# Shaping a helical minibinder against a bacterial PH domain-containing protein

The starting design is a 70-residue minibinder that lays three helices against a bacterial PH domain-containing protein.

Target sequence: MALRDKMRESAQPFLSPGETITQVIGAQTASQYVAAFAGVFVFLGLNRYRILAVTSHRILVLDAGPASMKKARSVVTELPRATRLGPGTGVWHVLPVANEKLRIHRRFFKDIEAADAVLAGR

Starting binder sequence: DEEEREESVAAQLLPQVLQILEEGPGESPEAVYERIRRKVARVAEREGLAPIEVFFVVMELLAEEAARQQ

Co-folded model of the target and the binder:
Amino acid sequence: MALRDKMRESAQPFLSPGETITQVIGAQTASQYVAAFAGVFVFLGLNRYRILAVTSHRILVLDAGPASMKKARSVVTELPRATRLGPGTGVWHVLPVANEKLRIHRRFFKDIEAADAVLAGR
Amino acid sequence: DEEEREESVAAQLLPQVLQILEEGPGESPEAVYERIRRKVARVAEREGLAPIEVFFVVMELLAEEAARQQ
């Protein structure tokens, strides 16, 4: 499957020369439980997808828009590389970033674990 | 791989999920969500896949479909 490859390719324009991505992590700004309580269309209208692009230098938080996490559109902010992203448990992990909460689905927990593991080895 | 299977099953489910949404105006948001969740879970389990993973993909496909309708 090419999901992470598509995410990685779309993030390339936002990198500095020589900067490389080690992990991409999909995230979303709305809780899926908004769909359970307020309705699926409310969730779809509130949510934006984000891509976390982990590099050797930093972690870029990229906006991917309301339709898909496959295409980065702009830079929201950046985090220090030393930022610990996990551990994730359950189905959804919540990562506070600036003035929003990013919800990371368990399918990306292996990617956040890999990113954090580099921190321990330093 | 398993993520490819999850995407394939979610894509097959999408028309049925859209139909549930079209029928939903007479139902509470909670009831509509549960109908979708139960449908996805039954199909995912039949295919040997985790319901939470297939459901994630269904929600993204709905977001993509909504964008195409604009």

Binder helix 3 supplies most of the interface, running from the target's Val91, Trp92 and His105 to its loop around Met69. Helix 2 and Leu21 of helix 1 cover the largely nonpolar target stretch from Ala35 to Phe41, while glutamates early in helix 1 pair with target arginines. Every structure and binding outcome here is a computed prediction, untested by experiment. Each trial applies its edits, all in the binder, to the best design so far.

## Helix 2 and the acidic contacts

Trial 1 combines E30K, Y33G and E60F. Binder Glu30 rests on target Phe37, Tyr33 covers target Ala35 and Ala36, and Glu60 hydrogen-bonds to the backbone of target Met69. After these edits, the binder is predicted to bind far more loosely, with no reliable placement. Glycine removes a packing surface and tends to destabilize helices, and phenylalanine cannot make the side-chain hydrogen bond, so several causes are plausible.

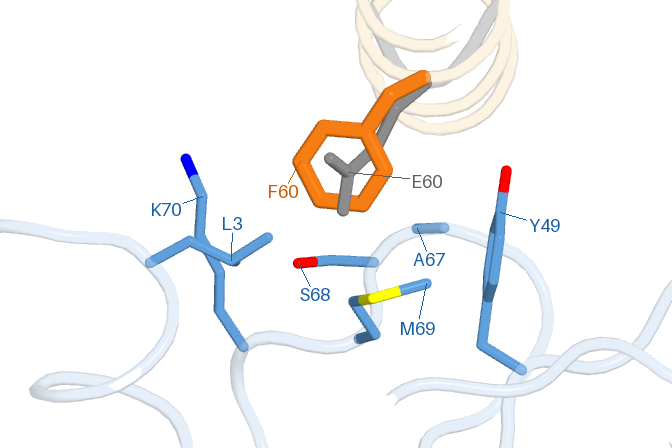
E60F near target Tyr49, Ser68, Met69 and Lys70, with the old side chain gray, the new one orange and target residues blue. Here and below, any dashes link polar atoms that lie close in one sampled model; the description keeps to bonds found in a majority of the models.

Trial 2 makes E3R and E7G. Binder Glu3 forms a salt bridge with target Arg4, whereas Glu7 has no lasting contact. If edited this way, the binder is expected to bind much less strongly. Its position becomes uncertain, perhaps because the new arginine faces a like charge and glycine loosens helix 1.

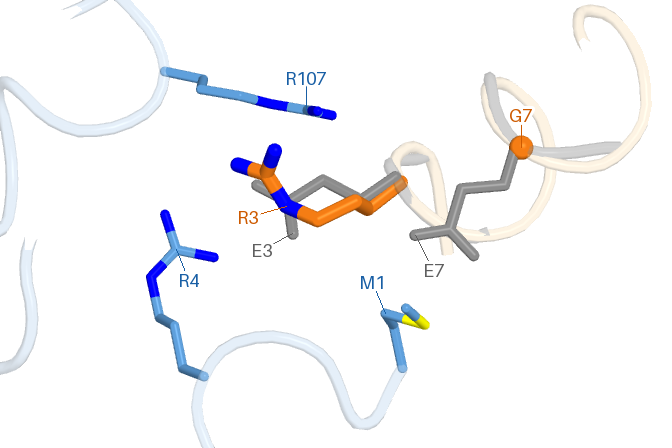
E3R and E7G, overlaid on the earlier design's pose, with target Met1, Arg4 and Arg107.

Trial 3 pairs A63L with E64W. Binder Ala63 touches target Ala67, while Glu64 shares a backbone hydrogen bond with that alanine and a salt bridge with target Lys70. Relative to the best design so far, the variant is predicted to bind far worse. No convincing complex emerges; the larger side chains may crowd the target loop, and tryptophan offers the lysine no countercharge.

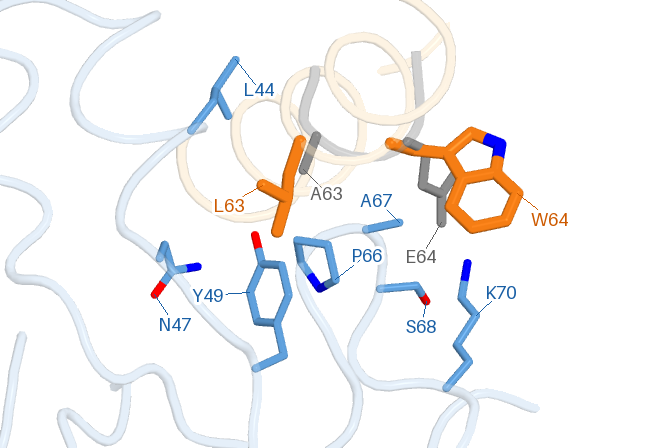
A63L and E64W, overlaid on the earlier design's pose, with target Tyr49, Ala67 and Lys70.

In trial 4, P29W and L62S replace binder residues that lie against target Ala38 and Leu44, respectively. The computed consequence is that binding worsens greatly, leaving no dependable pose. Tryptophan may be too large for the proline's place, and serine gives up nonpolar surface, but their effects cannot be separated.

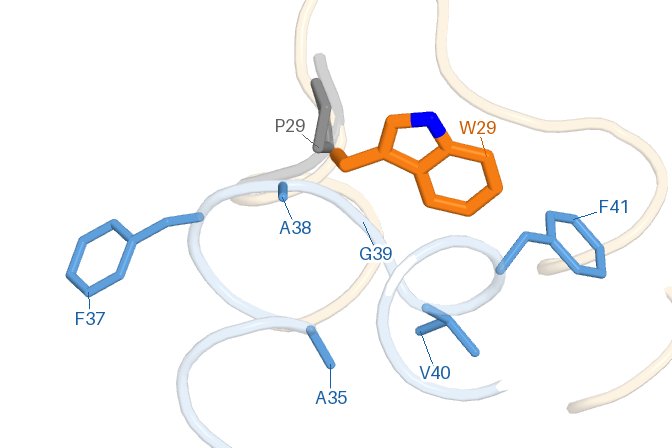
P29W, overlaid on the earlier design's pose, with target Phe37, Ala38 and Gly39.

Trial 5 introduces E4L and E64K. Binder Glu4 makes no steady contact, while Glu64 is the partner of target Lys70. Given these edits, the variant is expected to fall far short of the best design so far. Its binding mode is unresolved, and repulsion between the new lysine and Lys70 is a reasonable suspect.

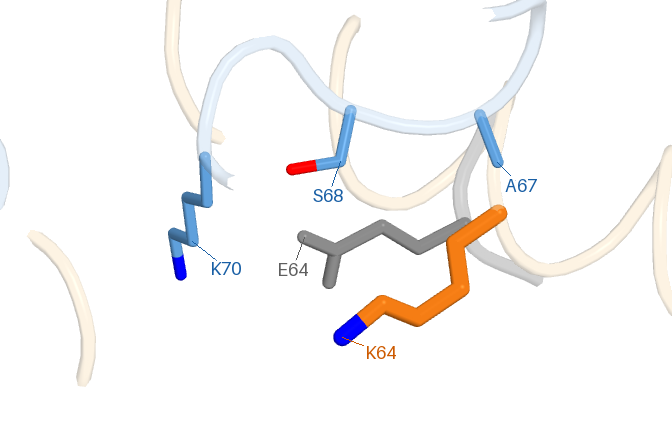
E64K with target Ala67, Ser68 and Lys70.

## The aromatic contacts and their neighbours

Trial 6 brings together Y33F, F55H and A63L. Binder Tyr33 lies over target Ala35 and Ala36, Phe55 against target Gln32, and Ala63 against target Ala67. Benchmarked against the best design so far, the variant ranks far lower for predicted binding and cannot be placed with confidence. A63L also appears in trial 3, which suggests limited room there, although either aromatic edit could contribute.

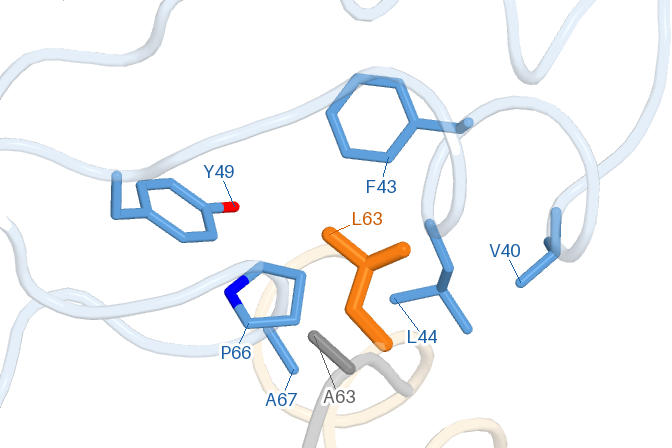
A63L with target Leu44, Tyr49, Pro66 and Ala67.

Trial 7 makes E30W, I52W and F56I. Binder Glu30 touches target Phe37, and Ile52 meets target Val91 and Arg106 while its backbone hydrogen-bonds to His105. Binder Phe56 nestles among target Met69, Trp92, His105 and Arg107. After these edits, the binder likely binds far more loosely. Without a trustworthy pose the cause is uncertain, but branched isoleucine may fill that pocket less well than a flat ring.

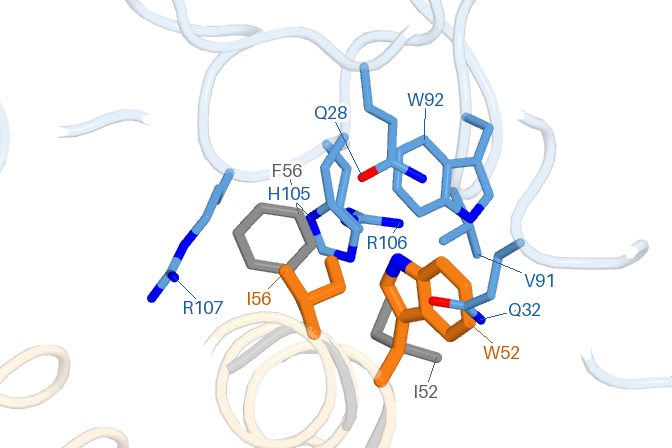
F56I and I52W, overlaid on the earlier design's pose, with target Val91, Trp92, His105 and Arg107.

Trial 8 combines Y33P, I52V and E60R, altering the binder's contacts with target Ala35 and Ala36, with Val91 and Arg106, and with the Met69 backbone, respectively. So edited, the binder is expected to bind much less strongly, and it finds no settled position. Proline may break helix 2, valine shortens a nonpolar contact, and arginine brings positive charge near target Lys70.

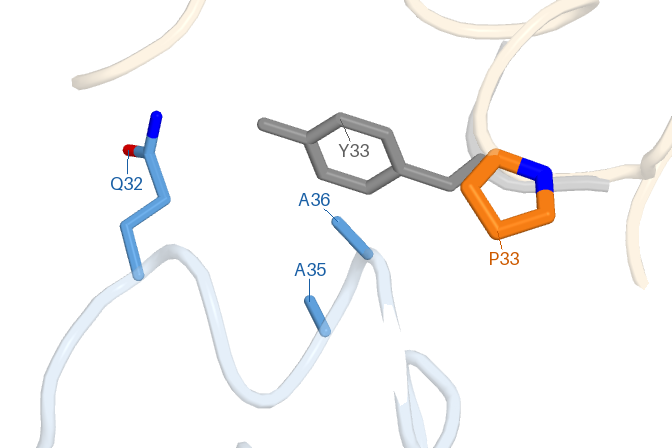
Y33P, overlaid on the earlier design's pose, with target Gln32, Ala35 and Ala36.

In trial 9, F56Y alters the ring beside target Trp92 and His105, and A63I the methyl group against target Ala67. Relative to the best design so far, predicted binding is far worse, and the pose is doubtful. The added hydroxyl may lack a partner in the pocket, or isoleucine may crowd the loop, as suspected for leucine.

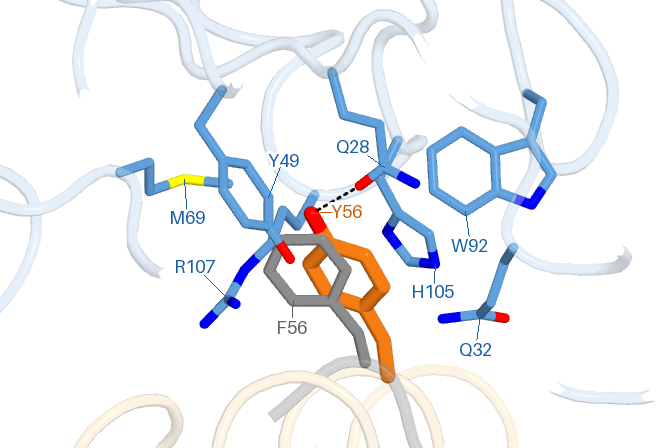
F56Y with target Met69, Trp92, His105 and Arg107.

Trial 10 makes I52W, F56W and E64Y, replacing the binder residues at target Val91, in the Trp92 pocket and opposite Lys70. In the prediction, binding worsens greatly. Binder Trp56 keeps the old partners and also reaches target Leu3 and Phe108. However, Trp52 retains only Val91, losing Arg106 and the His105 hydrogen bond, and Tyr64 keeps the backbone bond but not the salt bridge. The wider packing apparently does not repay these losses.

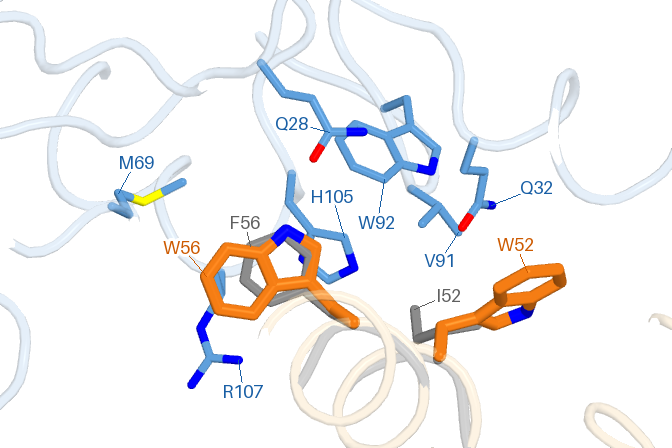
F56W and I52W with target Val91, Trp92, His105 and Arg107.

Trial 11 applies E30Y and Y33L to the helix 2 residues covering target Ala35 to Phe37. The variant is expected to fall well short of the best design so far, and no credible pose is found. Every replacement of binder Tyr33 has fared badly, suggesting that its ring suits this surface, though none is tested alone.

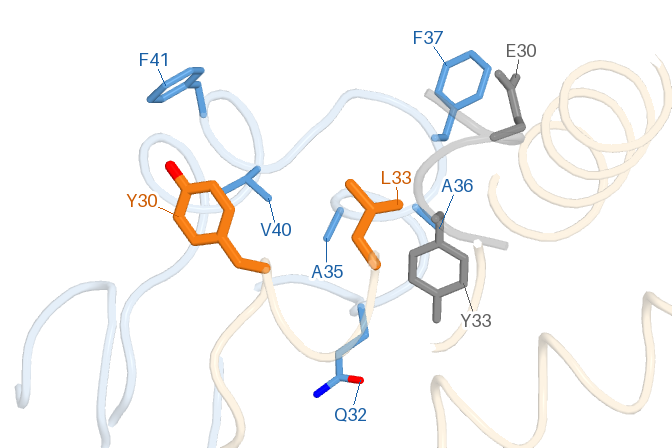
Y33L and E30Y with target Ala35, Ala36 and Phe37.

## Helix 1 and the flanking contacts

Trial 12 makes E4T and E7G, at binder glutamates that lack steady target contacts. Against the best design so far, the variant ranks far lower for predicted binding. Neither new residue engages the target, while binder Pro29 gains contact with target Gly39, and Glu30 a backbone hydrogen bond with target Ala36. These contacts do not explain the decline; reduced helix stability or lost negative charge might.

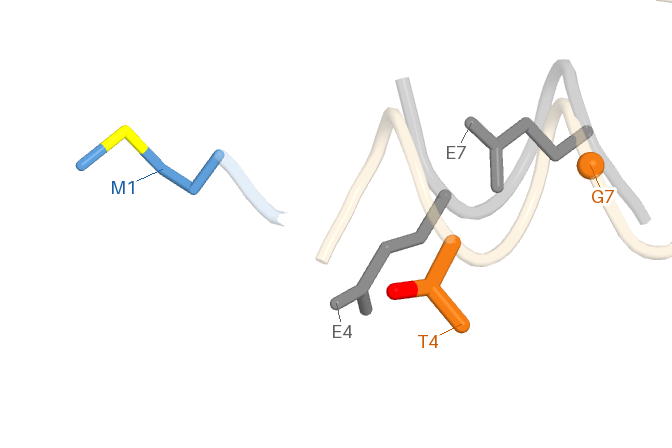
E4T and E7G with target Met1.

Trial 13 pairs E4M, at a position free of steady contacts, with E30Q, at the residue on target Phe37. After these edits, the binder likely binds about as before, and the starting design is retained. Binder Met4 stays unengaged, and Gln30 only grazes target Ala36 and Phe37. Neither glutamate's charge appears essential, which points toward the accompanying edits or the particular replacements in earlier trials at these positions.

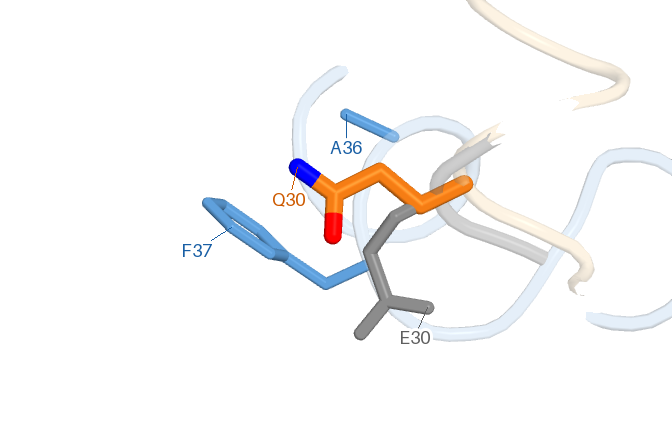
E30Q with target Ala36 and Phe37.

Trial 14 combines F56L, in the target's Trp92 pocket, with A67S, where binder Ala67 just brushes the target's own Ala67. With these edits, the binder is expected to bind much less strongly. No firm placement results, possibly because leucine underfills the pocket and serine offers little in return.

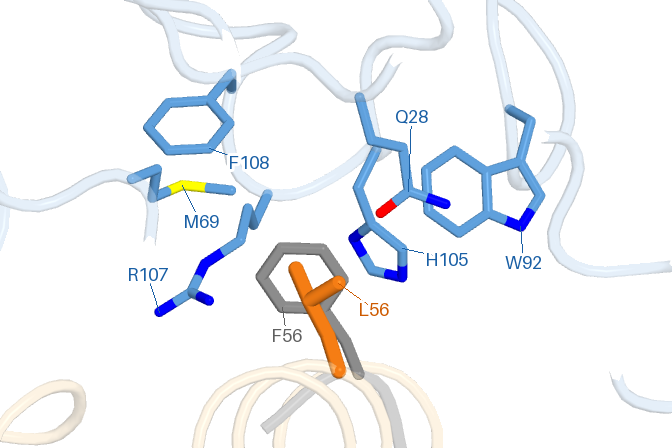
F56L with target Met69, Trp92, His105 and Phe108.

Trial 15 makes E3I and L62M, changing the binder's partners for target Arg4 and Leu44. Relative to the best design so far, the variant is predicted to bind far worse, with an indeterminate pose. As in trial 2, position 3 loses its negative charge, a plausible cause, although both replacements of Leu62 also occur in poorly ranked variants.

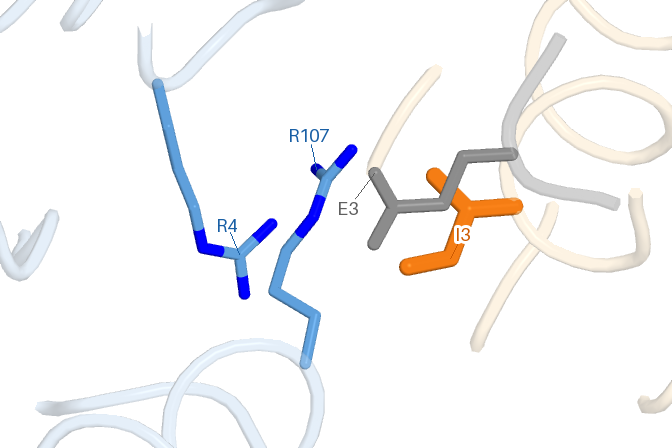
E3I with target Arg4 and Arg107.

## Helix 3 along the target's strands and loop

Trial 16 introduces E53D and F55M. Binder Glu53 forms a salt bridge with target Arg107, and Phe55 leans on target Gln32. Here predicted binding improves, and both edits are carried forward. The shorter Asp53 pairs with target Arg106 instead, while Met55 only skims Gln32. Binder Glu7 now pairs with Arg107, and Glu3 touches that arginine and pairs with target Lys110, although Leu62 leaves target Leu44. Better distribution of acids across this basic patch may explain the gain, but neither edit is isolated.

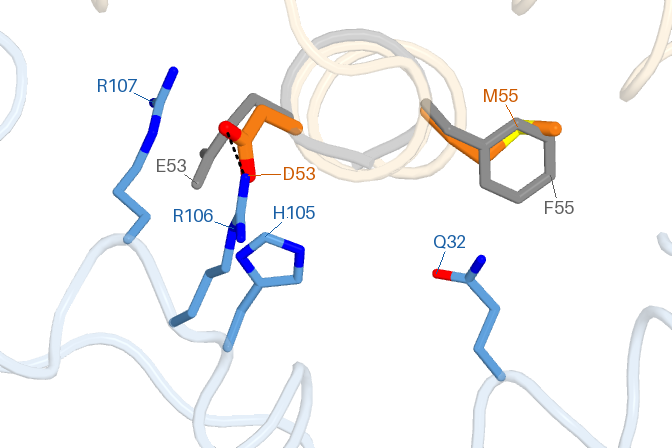
E53D and F55M with target Gln32, Arg106 and Arg107.

Trial 17 applies F56L and A67Y to this new design, in which binder Phe56 also reaches target Phe108 and binder Ala67 hardly meets the target. The variant is expected to fall short of the best design so far. Binder Tyr67 hydrogen-bonds to the backbone of target Leu44 and contacts Pro66 and Ala67, but Leu56 loses target Met69 and Phe108. Binder Glu60 takes up a salt bridge with target Arg107 as Glu6 loses one, and Ile52 loses its His105 hydrogen bond. The new edge contacts seemingly cannot offset a less well filled pocket.

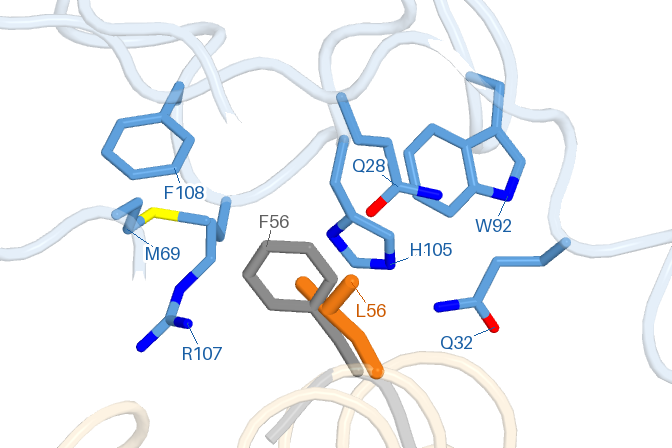
F56L with target Met69, Trp92, His105, Arg107 and Phe108.

Trial 18 combines L21P, F56V and E60M. Binder Leu21 covers target Val40 and Phe41, and Phe56 occupies the Trp92 pocket. Glu60 now lies against target Tyr49, Ser68 and Met69, hydrogen-bonding to the latter two and pairing with Lys70. Benchmarked against the best design so far, the variant ranks far lower for predicted binding. Pro21 disengages, Val56 keeps only Trp92 and His105, and Met60 trades the polar bonds for packing that extends to target Leu3. Lost nonpolar contact at positions 21 and 56 probably contributes, as may proline's strain on helix 1.

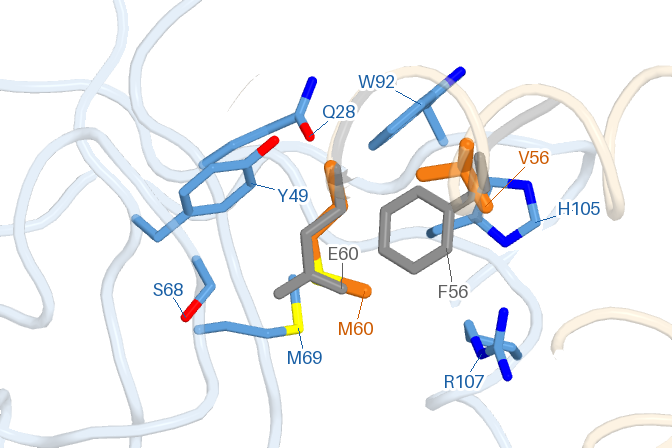
E60M and F56V with target Tyr49, Met69, Trp92 and His105.

Trial 19 makes E60M, E65W and A66H. Binder Glu60 holds its polar bonds to the target loop, Glu65 has no steady contact, and Ala66 lightly touches target Leu44. After these edits, the binder is predicted to bind more tightly, and all three are kept. Met60 sits against target Leu3, Tyr49 and Met69, Trp65 against Phe41, and His66 against Phe41 and Leu44. Binder Glu3 gains a salt bridge with target Arg107, Ala63 reaches Tyr49 and Ala67 meets its target namesake, while Glu64 leaves Ser68. Covering more nonpolar surface probably helps, though the credit is shared. Methionine is evidently tolerated at position 60, shifting suspicion in trial 18 onto L21P and F56V.

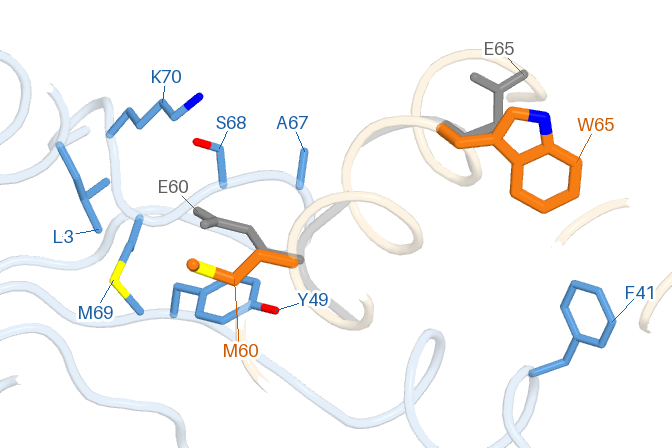
E60M and E65W with target Leu3, Phe41, Tyr49 and Met69.

## The assembled interface

The best design overall comes from trial 19 and carries E53D, F55M, E60M, E65W and A66H. It has a confidently modelled interface and is predicted to bind far better than the starting design.

Final binder sequence: DEEEREESVAAQLLPQVLQILEEGPGESPEAVYERIRRKVARVAEREGLAPIDVMFVVMMLLAEWHARQQ

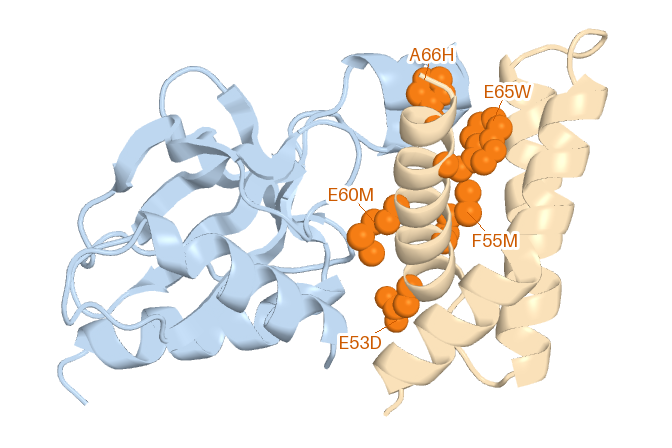
The whole final complex, with the target pale blue, the binder pale orange and the side chains that differ from the start shown as orange spheres.

Because edits always come in groups, preferences at single positions remain inferences. The predictions favor a nonpolar centre, with binder Phe56 among target Met69, Trp92, His105 and Phe108, Ile52 on target Val91, and Met60 reaching target Leu3 and Tyr49. They favor covering the target's Ala35 to Leu44 surface with binder Leu21, Pro29, Tyr33 and Met59, extended by rings at positions 65 and 66. Acids at binder positions 3, 6, 7 and 53 suit the target's Arg4, Arg106 and Arg107, and Glu64 suits its Lys70.

The predictions weigh against replacing Phe56 or Tyr33, enlarging Ala63, placing glycine or proline within the helices, and removing or reversing the charge at positions 3 and 64. What they favor is a binder with intact helices, closely fitted nonpolar side chains and negative charges opposite the target's basic residues.